The target is a DUF1353 domain-containing protein from a Verrucomicrobiota bacterium.

Target sequence: MSDQFLNELNLWCLSRQEAIAATGNANSPYFKLITPLQYRSTLLGGIIEVPKDFLSDLGSIPRTVWWWLSPDDYDISYPSVVHDYIYKQKGDLSAQQLPQKRVNRETADRVLREAMAAVGASGFRQTVVYNAVRTFGPRW

Starting minibinder sequence: MRLPPSVDPEEFARAMAEAKRRLLSYVREVQRSGSREALRAFFRALRREAEKMADRFPELRIYFLGPAGV

The predicted pose of the binder on its target:
Amino acid sequence: MSDQFLNELNLWCLSRQEAIAATGNANSPYFKLITPLQYRSTLLGGIIEVPKDFLSDLGSIPRTVWWWLSPDDYDISYPSVVHDYIYKQKGDLSAQQLPQKRVNRETADRVLREAMAAVGASGFRQTVVYNAVRTFGPRW
Amino acid sequence: MRLPPSVDPEEFARAMAEAKRRLLSYVREVQRSGSREALRAFFRALRREAEKMADRFPELRIYFLGPAGV
């Protein structure tokens, strides 16, 4: 675990019934944070906290890139939760203790690349993932 | 990664290694050129290999293709 991620990622994988109850759709797996995840970001100027109970489908990153990265690879798991959070907030960080209260998609994608570097991902893997989200990530 | 009981782990590992080997030339071209064309070619190849893996291991279709793949 890198020193920029201040705690462990703890996820509960929702059952199909739980996912339907929470989202109205069970065509993707959903994960709930059991504890908050805190990431110290130079780019954001402080610590971003993904709160306990945040529901993530990790859908901000295309699945076709995910399989290539390997499911047990921490290069992407921790960074993707932070990235998905920013995307689900549509860049509104006003609830955080950060100088930037609102960020755009490009900044969110740069935070993903920064977080991948923080956990030791190779420059090539950083480049592939960054360009994947720039090109195919959902707009907001 | 935890595999479904119906998936042979050794077959899966070999298939994954083969898919990643077929992607190596695309990886090298992205690294060599840094071009947008090479990157698009790599993403197309990733999708093709994901589809092959999903066809070979249908129990893992969501893993390889995401929810739209079901």

Every structure and binding outcome here comes from a prediction of the interface, not from measurement.

## Round 1: K20E and F43M

With K20E and F43M, predicted binding comes out weaker than for the starting design, which remains the baseline. The binder's K20, on helix 1, lies against target W68, while F43, on helix 2, nestles among target V128, N131, A132 and F136. The variant cannot be placed reliably, so either the reversed charge or the loss of a ring from that largely nonpolar patch could be responsible.

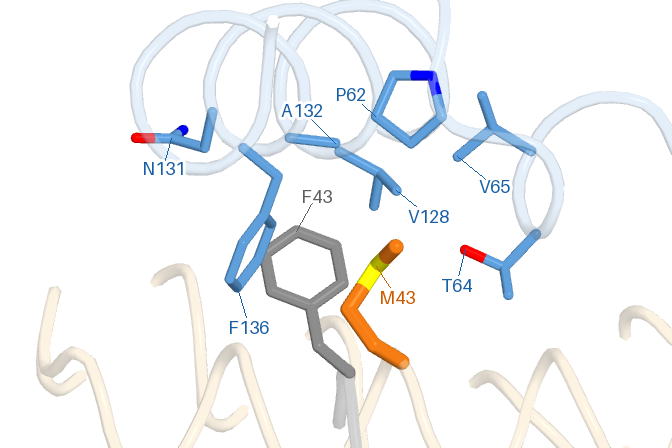
F43M, with the old side chain in gray, the new one in orange and target residues, including V128, N131, A132 and F136, in blue. These views use one predicted model apiece and draw its polar contacts as dashes; the text goes by what most predictions agree on, which may be fewer bonds.

## Round 2: K20R

It seems from the prediction that the K20R variant binds the target less strongly than the baseline, so the swap is dropped. Arginine keeps the positive charge, yet no dependable binding geometry emerges. Its broad, flat tip may fit beside target W68 less easily than the slimmer lysine does.

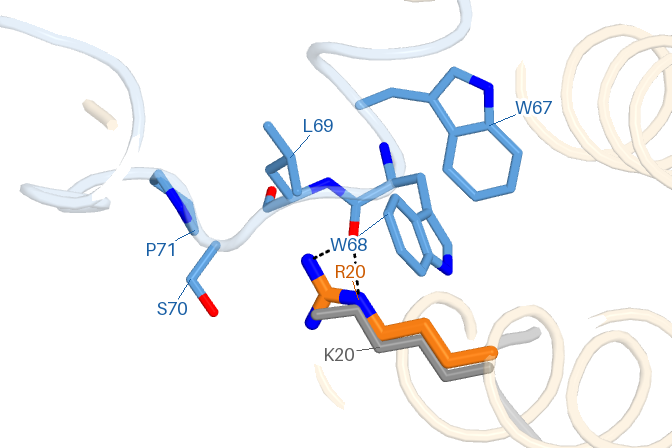
K20R beside target W67, W68, S70 and P71.

## Round 3: M16W and A50V

Owing to M16W and A50V, the modelled complex weakens, and the baseline stands. The binder's M16, on helix 1, and A50, on helix 2, both touch target W67. Enlarging both may crowd that tryptophan, although the new arrangement is too uncertain to confirm it.

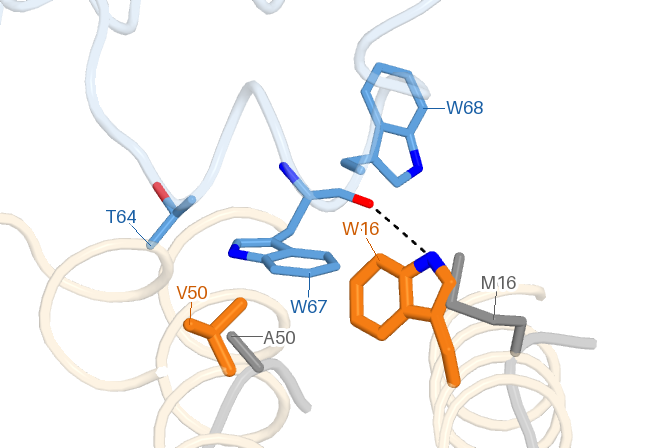
M16W and A50V with target T64, W67 and W68.

## Round 4: I62Y

Next to the baseline, the I62Y variant is predicted to bind the target better. Isoleucine at this spot on helix 3 only grazes target N27 and R63, whereas tyrosine rests against S28 and P29 in a target loop. Aromatic rings often sit well on proline, and the longer side chain probably bridges a gap. I62Y joins the baseline.

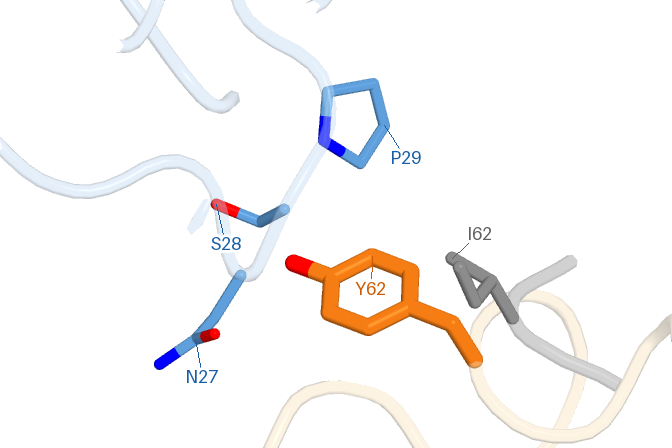
I62Y next to target N27, S28 and P29.

## Round 5: V30A and F43S

In silico, the V30A and F43S variant's affinity declines sharply relative to the baseline, and neither swap is kept. The binder's V30, on helix 1, meets target F124, and F43 covers the patch around target V128 and F136. Both replacements remove nonpolar bulk, which plausibly explains why the variant finds no convincing fit.

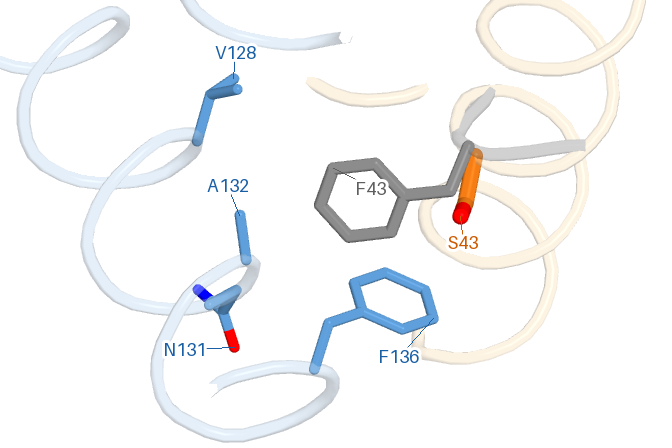
F43S, with the variant laid onto the earlier design's pose, near target V128, N131, A132 and F136.

## Round 6: A19S and L46D

With A19S and L46D, computed binding comes out far weaker than for the baseline, which stays. The binder's A19, on helix 1, touches target W67, and L46, on helix 2, sits among target T64, V65, W67 and W68. The new contacts are uncertain. Burying aspartate's charge in such oily surroundings is usually costly, though the polar serine may contribute too.

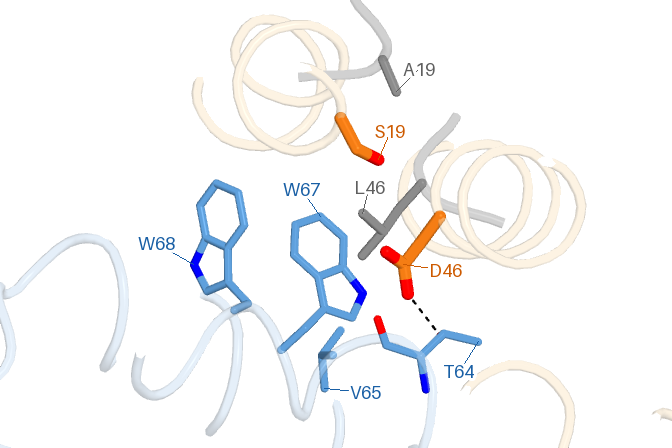
L46D and A19S with target T64, V65, W67 and W68.

## Round 7: L39M

The L39M variant seems, in the model, to bind the target more strongly than the baseline. Leucine at this helix 2 position contacts target N131, and methionine reaches target V128 as well. Its flexible, unbranched chain probably follows the surface more closely, outweighing a lost contact between binder L46 and target T64. L39M is carried forward.

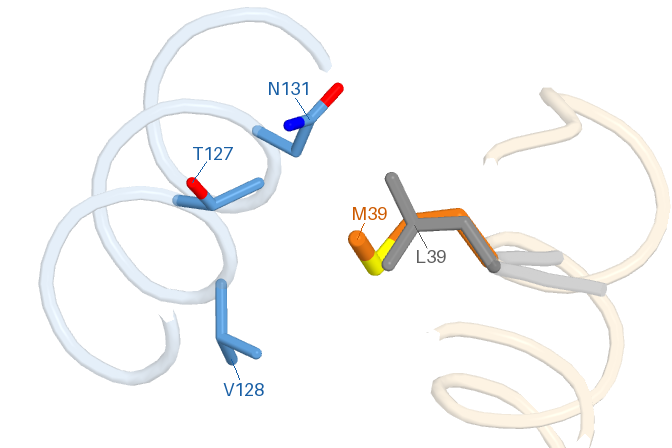
L39M alongside target T127, V128 and N131.

## Round 8: A50W and L65D

Owing to A50W and L65D, the predicted complex weakens greatly, and both are discarded. The binder's small A50 lies against target W67, while L65, on helix 3, just brushes target R63. Tryptophan may be too large for the space, echoing round 3, but neither round changes position 50 alone or yields a trustworthy structure.

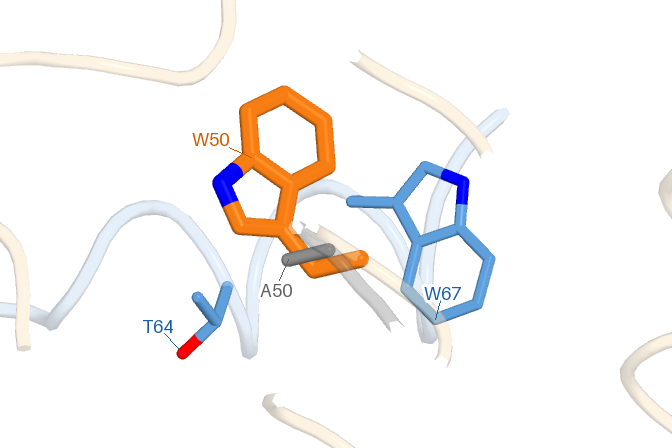
A50W near target T64 and W67.

## Round 9: V30L and R47D

Next to the baseline, the V30L and R47D variant is expected to bind far worse, so it is set aside. Beforehand, binder V30 leans on target F124, and R47, on helix 2, scarcely reaches target T64. Afterwards the binder's placement is unresolved, and the old contacts do not explain so large a loss.

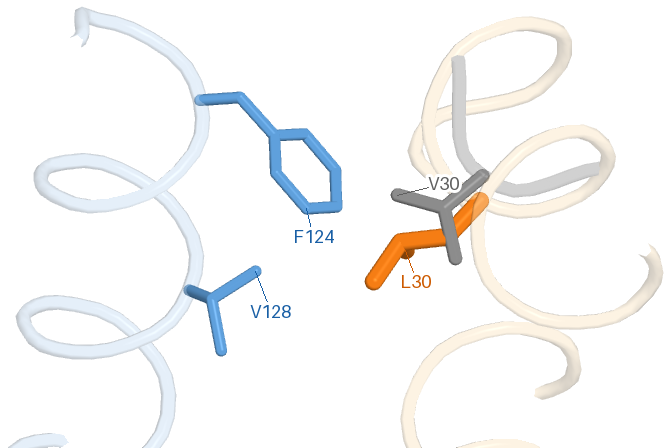
V30L with target F124 and V128.

## Round 10: F42L and F64M

The computed affinity of the F42L and F64M variant falls steeply, leaving the baseline unchanged. The binder's F42, on helix 2, contacts target W68 and V128, and F64, on helix 3, contacts target W67. Both replacements are hydrophobic, yet no clear binding mode survives. This suggests that ring shape or size matters at one or both positions.

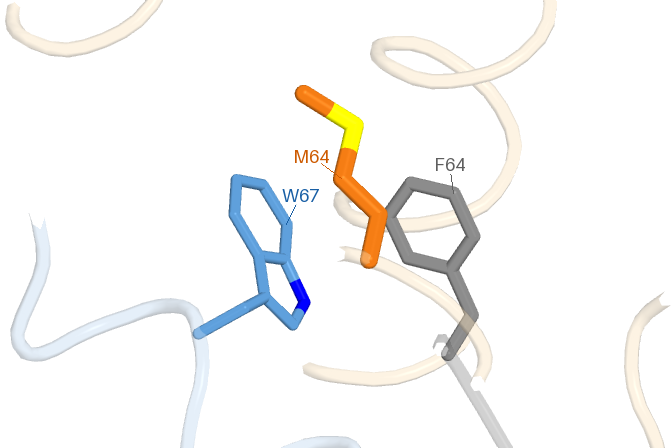
F64M beside target W67.

## Round 11: P67Y

With P67Y, predicted binding comes out much weaker than for the baseline. Proline in this binder loop only skims target S28, while tyrosine spreads over target N27, S28 and P29, and binder F43 picks up target V65. However, binder K20 and Y63 both lose hydrogen bonds to target S70. The extra packing may shift the binder at the expense of those bonds, and proline stays.

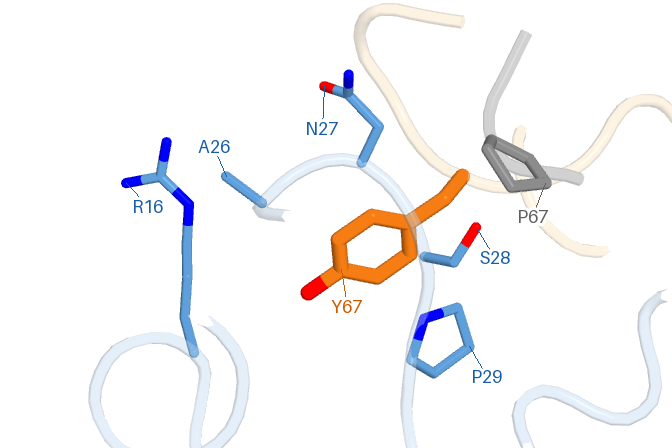
P67Y, with the old binder laid onto the new pose, near target N27, S28 and P29.

## Round 12: M16T and V27E

It seems from the model that the M16T and V27E variant binds far more strongly than the baseline. On helix 1, T16 keeps methionine's contact with target W67 and adds a hydrogen bond to it. E27 keeps valine's contact with target F124 and also lies along target W68, hydrogen bonding to it. Tryptophan's ring NH can donate a hydrogen bond, which may be why polar partners suit these sites.

Elsewhere, binder K20 gains a hydrogen bond to the backbone of target W67, binder M53 meets that tryptophan as L23 and A50 leave it, and binder L46 regains target T64. Binder Y62 slips off target S28. The credit cannot be divided, and both swaps enter the baseline.

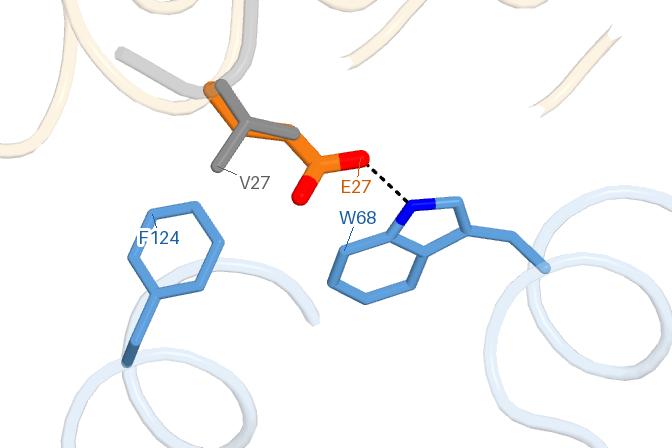
V27E with target W68 and F124.

## Round 13: E27R and L46F

Owing to E27R and L46F, the modelled complex weakens severely, and the baseline holds. Arginine cannot accept a hydrogen bond from target W68 as glutamate can, and phenylalanine may overfill leucine's place among target T64, W67 and W68. Without a reliable structure, both explanations are tentative.

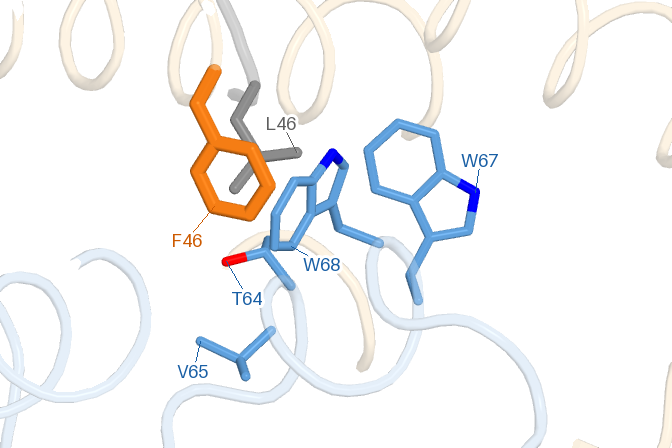
L46F among target T64, V65, W67 and W68.

## Round 14: E27V and M39L

Next to the baseline, the E27V and M39L variant is predicted to bind much worse. Both swaps restore starting residues. V27 still touches target F124 but gives up target W68, and L39 retains target N131 but not V128. Binder F43 gains target V128, while K20 loses its bond to the backbone of target W67. T16 alone evidently cannot sustain the earlier gains, so E27 and M39 remain.

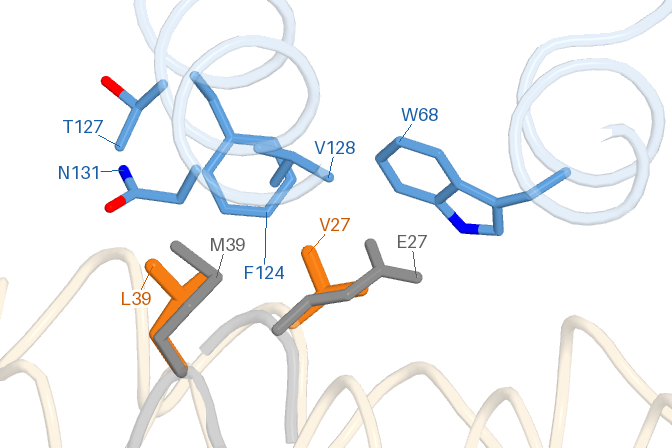
E27V and M39L with target W68, F124, V128 and N131.

## Round 15: L46F

In silico, the L46F variant's affinity drops far below the baseline's. Phenylalanine keeps target T64 and W68 but loses W67. Binder M39, F42 and A50 find new contacts, but E27 loses its packing against target W68, Q31 leaves target F124, and M39 leaves target N131. The ring probably pushes the interface out of register. Leucine stays, and this swap alone could account for round 13.

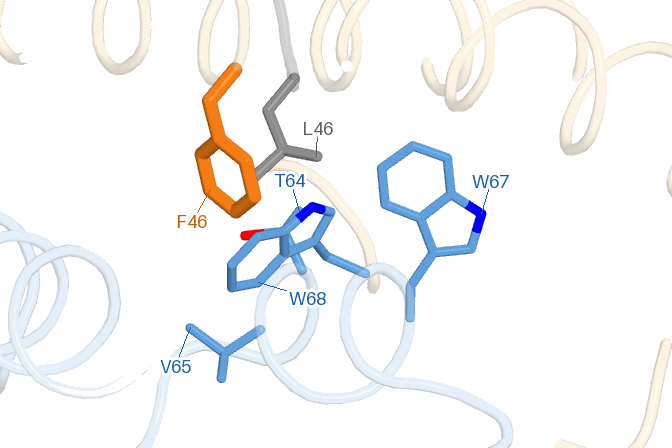
L46F beside target T64, V65, W67 and W68.

## Round 16: K20M and Y63R

With K20M and Y63R, computed binding comes out stronger than for the baseline. Binder K20 touches target W68 and hydrogen bonds to the backbone of target W67, W68 and S70; methionine gives up those bonds and lies against both tryptophans. On helix 3, Y63 rests on target R63 and bonds to its backbone, whereas the new arginine only grazes target R63 and W67.

Binder E27 also gains a salt bridge to target R125, F43 meets target V128, and A50 meets target T64, while binder Y62, A68 and V70 shed contacts. Better packing and the salt bridge may outweigh the lost hydrogen bonds. Neither swap is tested alone, and both are kept.

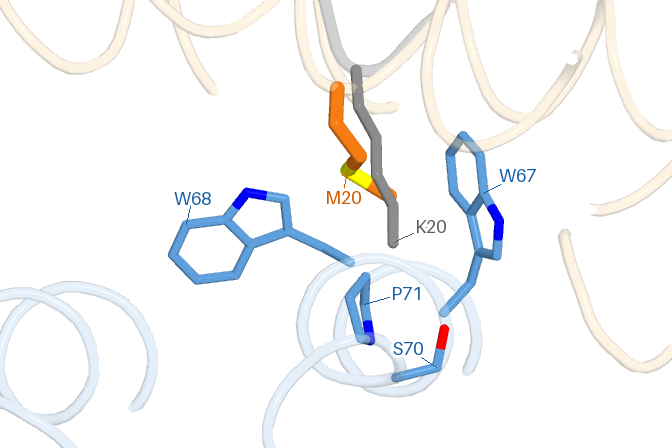
K20M near target W67, W68, S70 and P71.

## Round 17: F43Y

The F43Y variant seems, by prediction, to bind far less strongly than the baseline, and it is dropped. Binder F43 fits against target V128, N131, A132 and F136. Tyrosine adds just a hydroxyl, yet the binder no longer settles into a credible position. The patch probably lacks either the room or a bonding partner for that group.

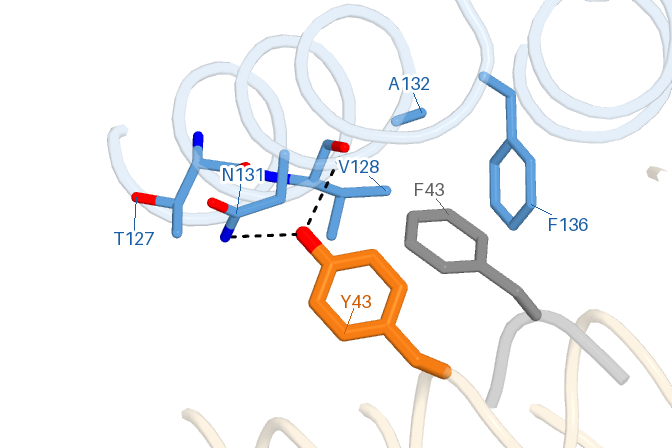
F43Y with target V128, N131, A132 and F136.

## The final design and what the target favors

The best design overall comes from round 16 and carries M16T, K20M, V27E, L39M, I62Y and Y63R. It is predicted to bind far better than the start, and its interface is modelled with confidence.

Final sequence: MRLPPSVDPEEFARATAEAMRRLLSYEREVQRSGSREAMRAFFRALRREAEKMADRFPELRYRFLGPAGV

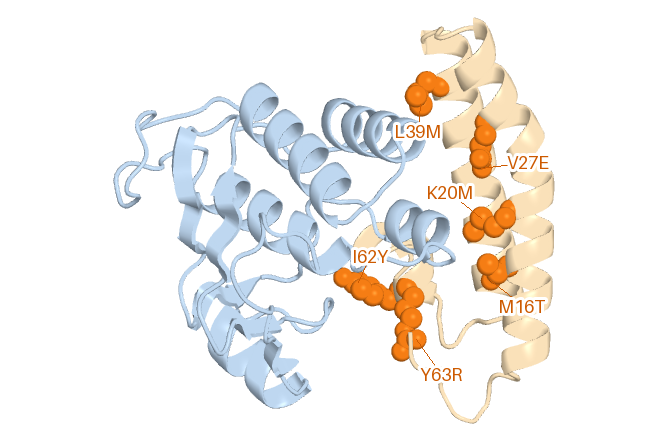
The whole final complex, with the target in pale blue, the binder in pale orange and the side chains that differ from the start as orange spheres.

The predictions favor a binder that surrounds target W67 and W68 with closely fitted, mostly nonpolar side chains: alanines at 19 and 50, methionines at 20 and 53, leucine at 46 and phenylalanines at 42 and 64. Along the target helix bearing V128 and N131, they favor phenylalanine at binder position 43 and flexible methionine at 39, with binder V30 and Q31 covering target F124. Tyrosine at 62 extends the interface to the target's S28 and P29.

Polar groups appear to help where they have specific partners, as binder E27 does in target W68 and R125. The predictions disfavor arginine at binder position 20, a hydroxyl on the ring at 43, phenylalanine at 46 and tyrosine in place of the loop proline at 67. Less certainly, because the evidence comes from paired swaps, they also argue against a charge at 46, extra bulk at 50 and removing the rings at 42, 43 or 64.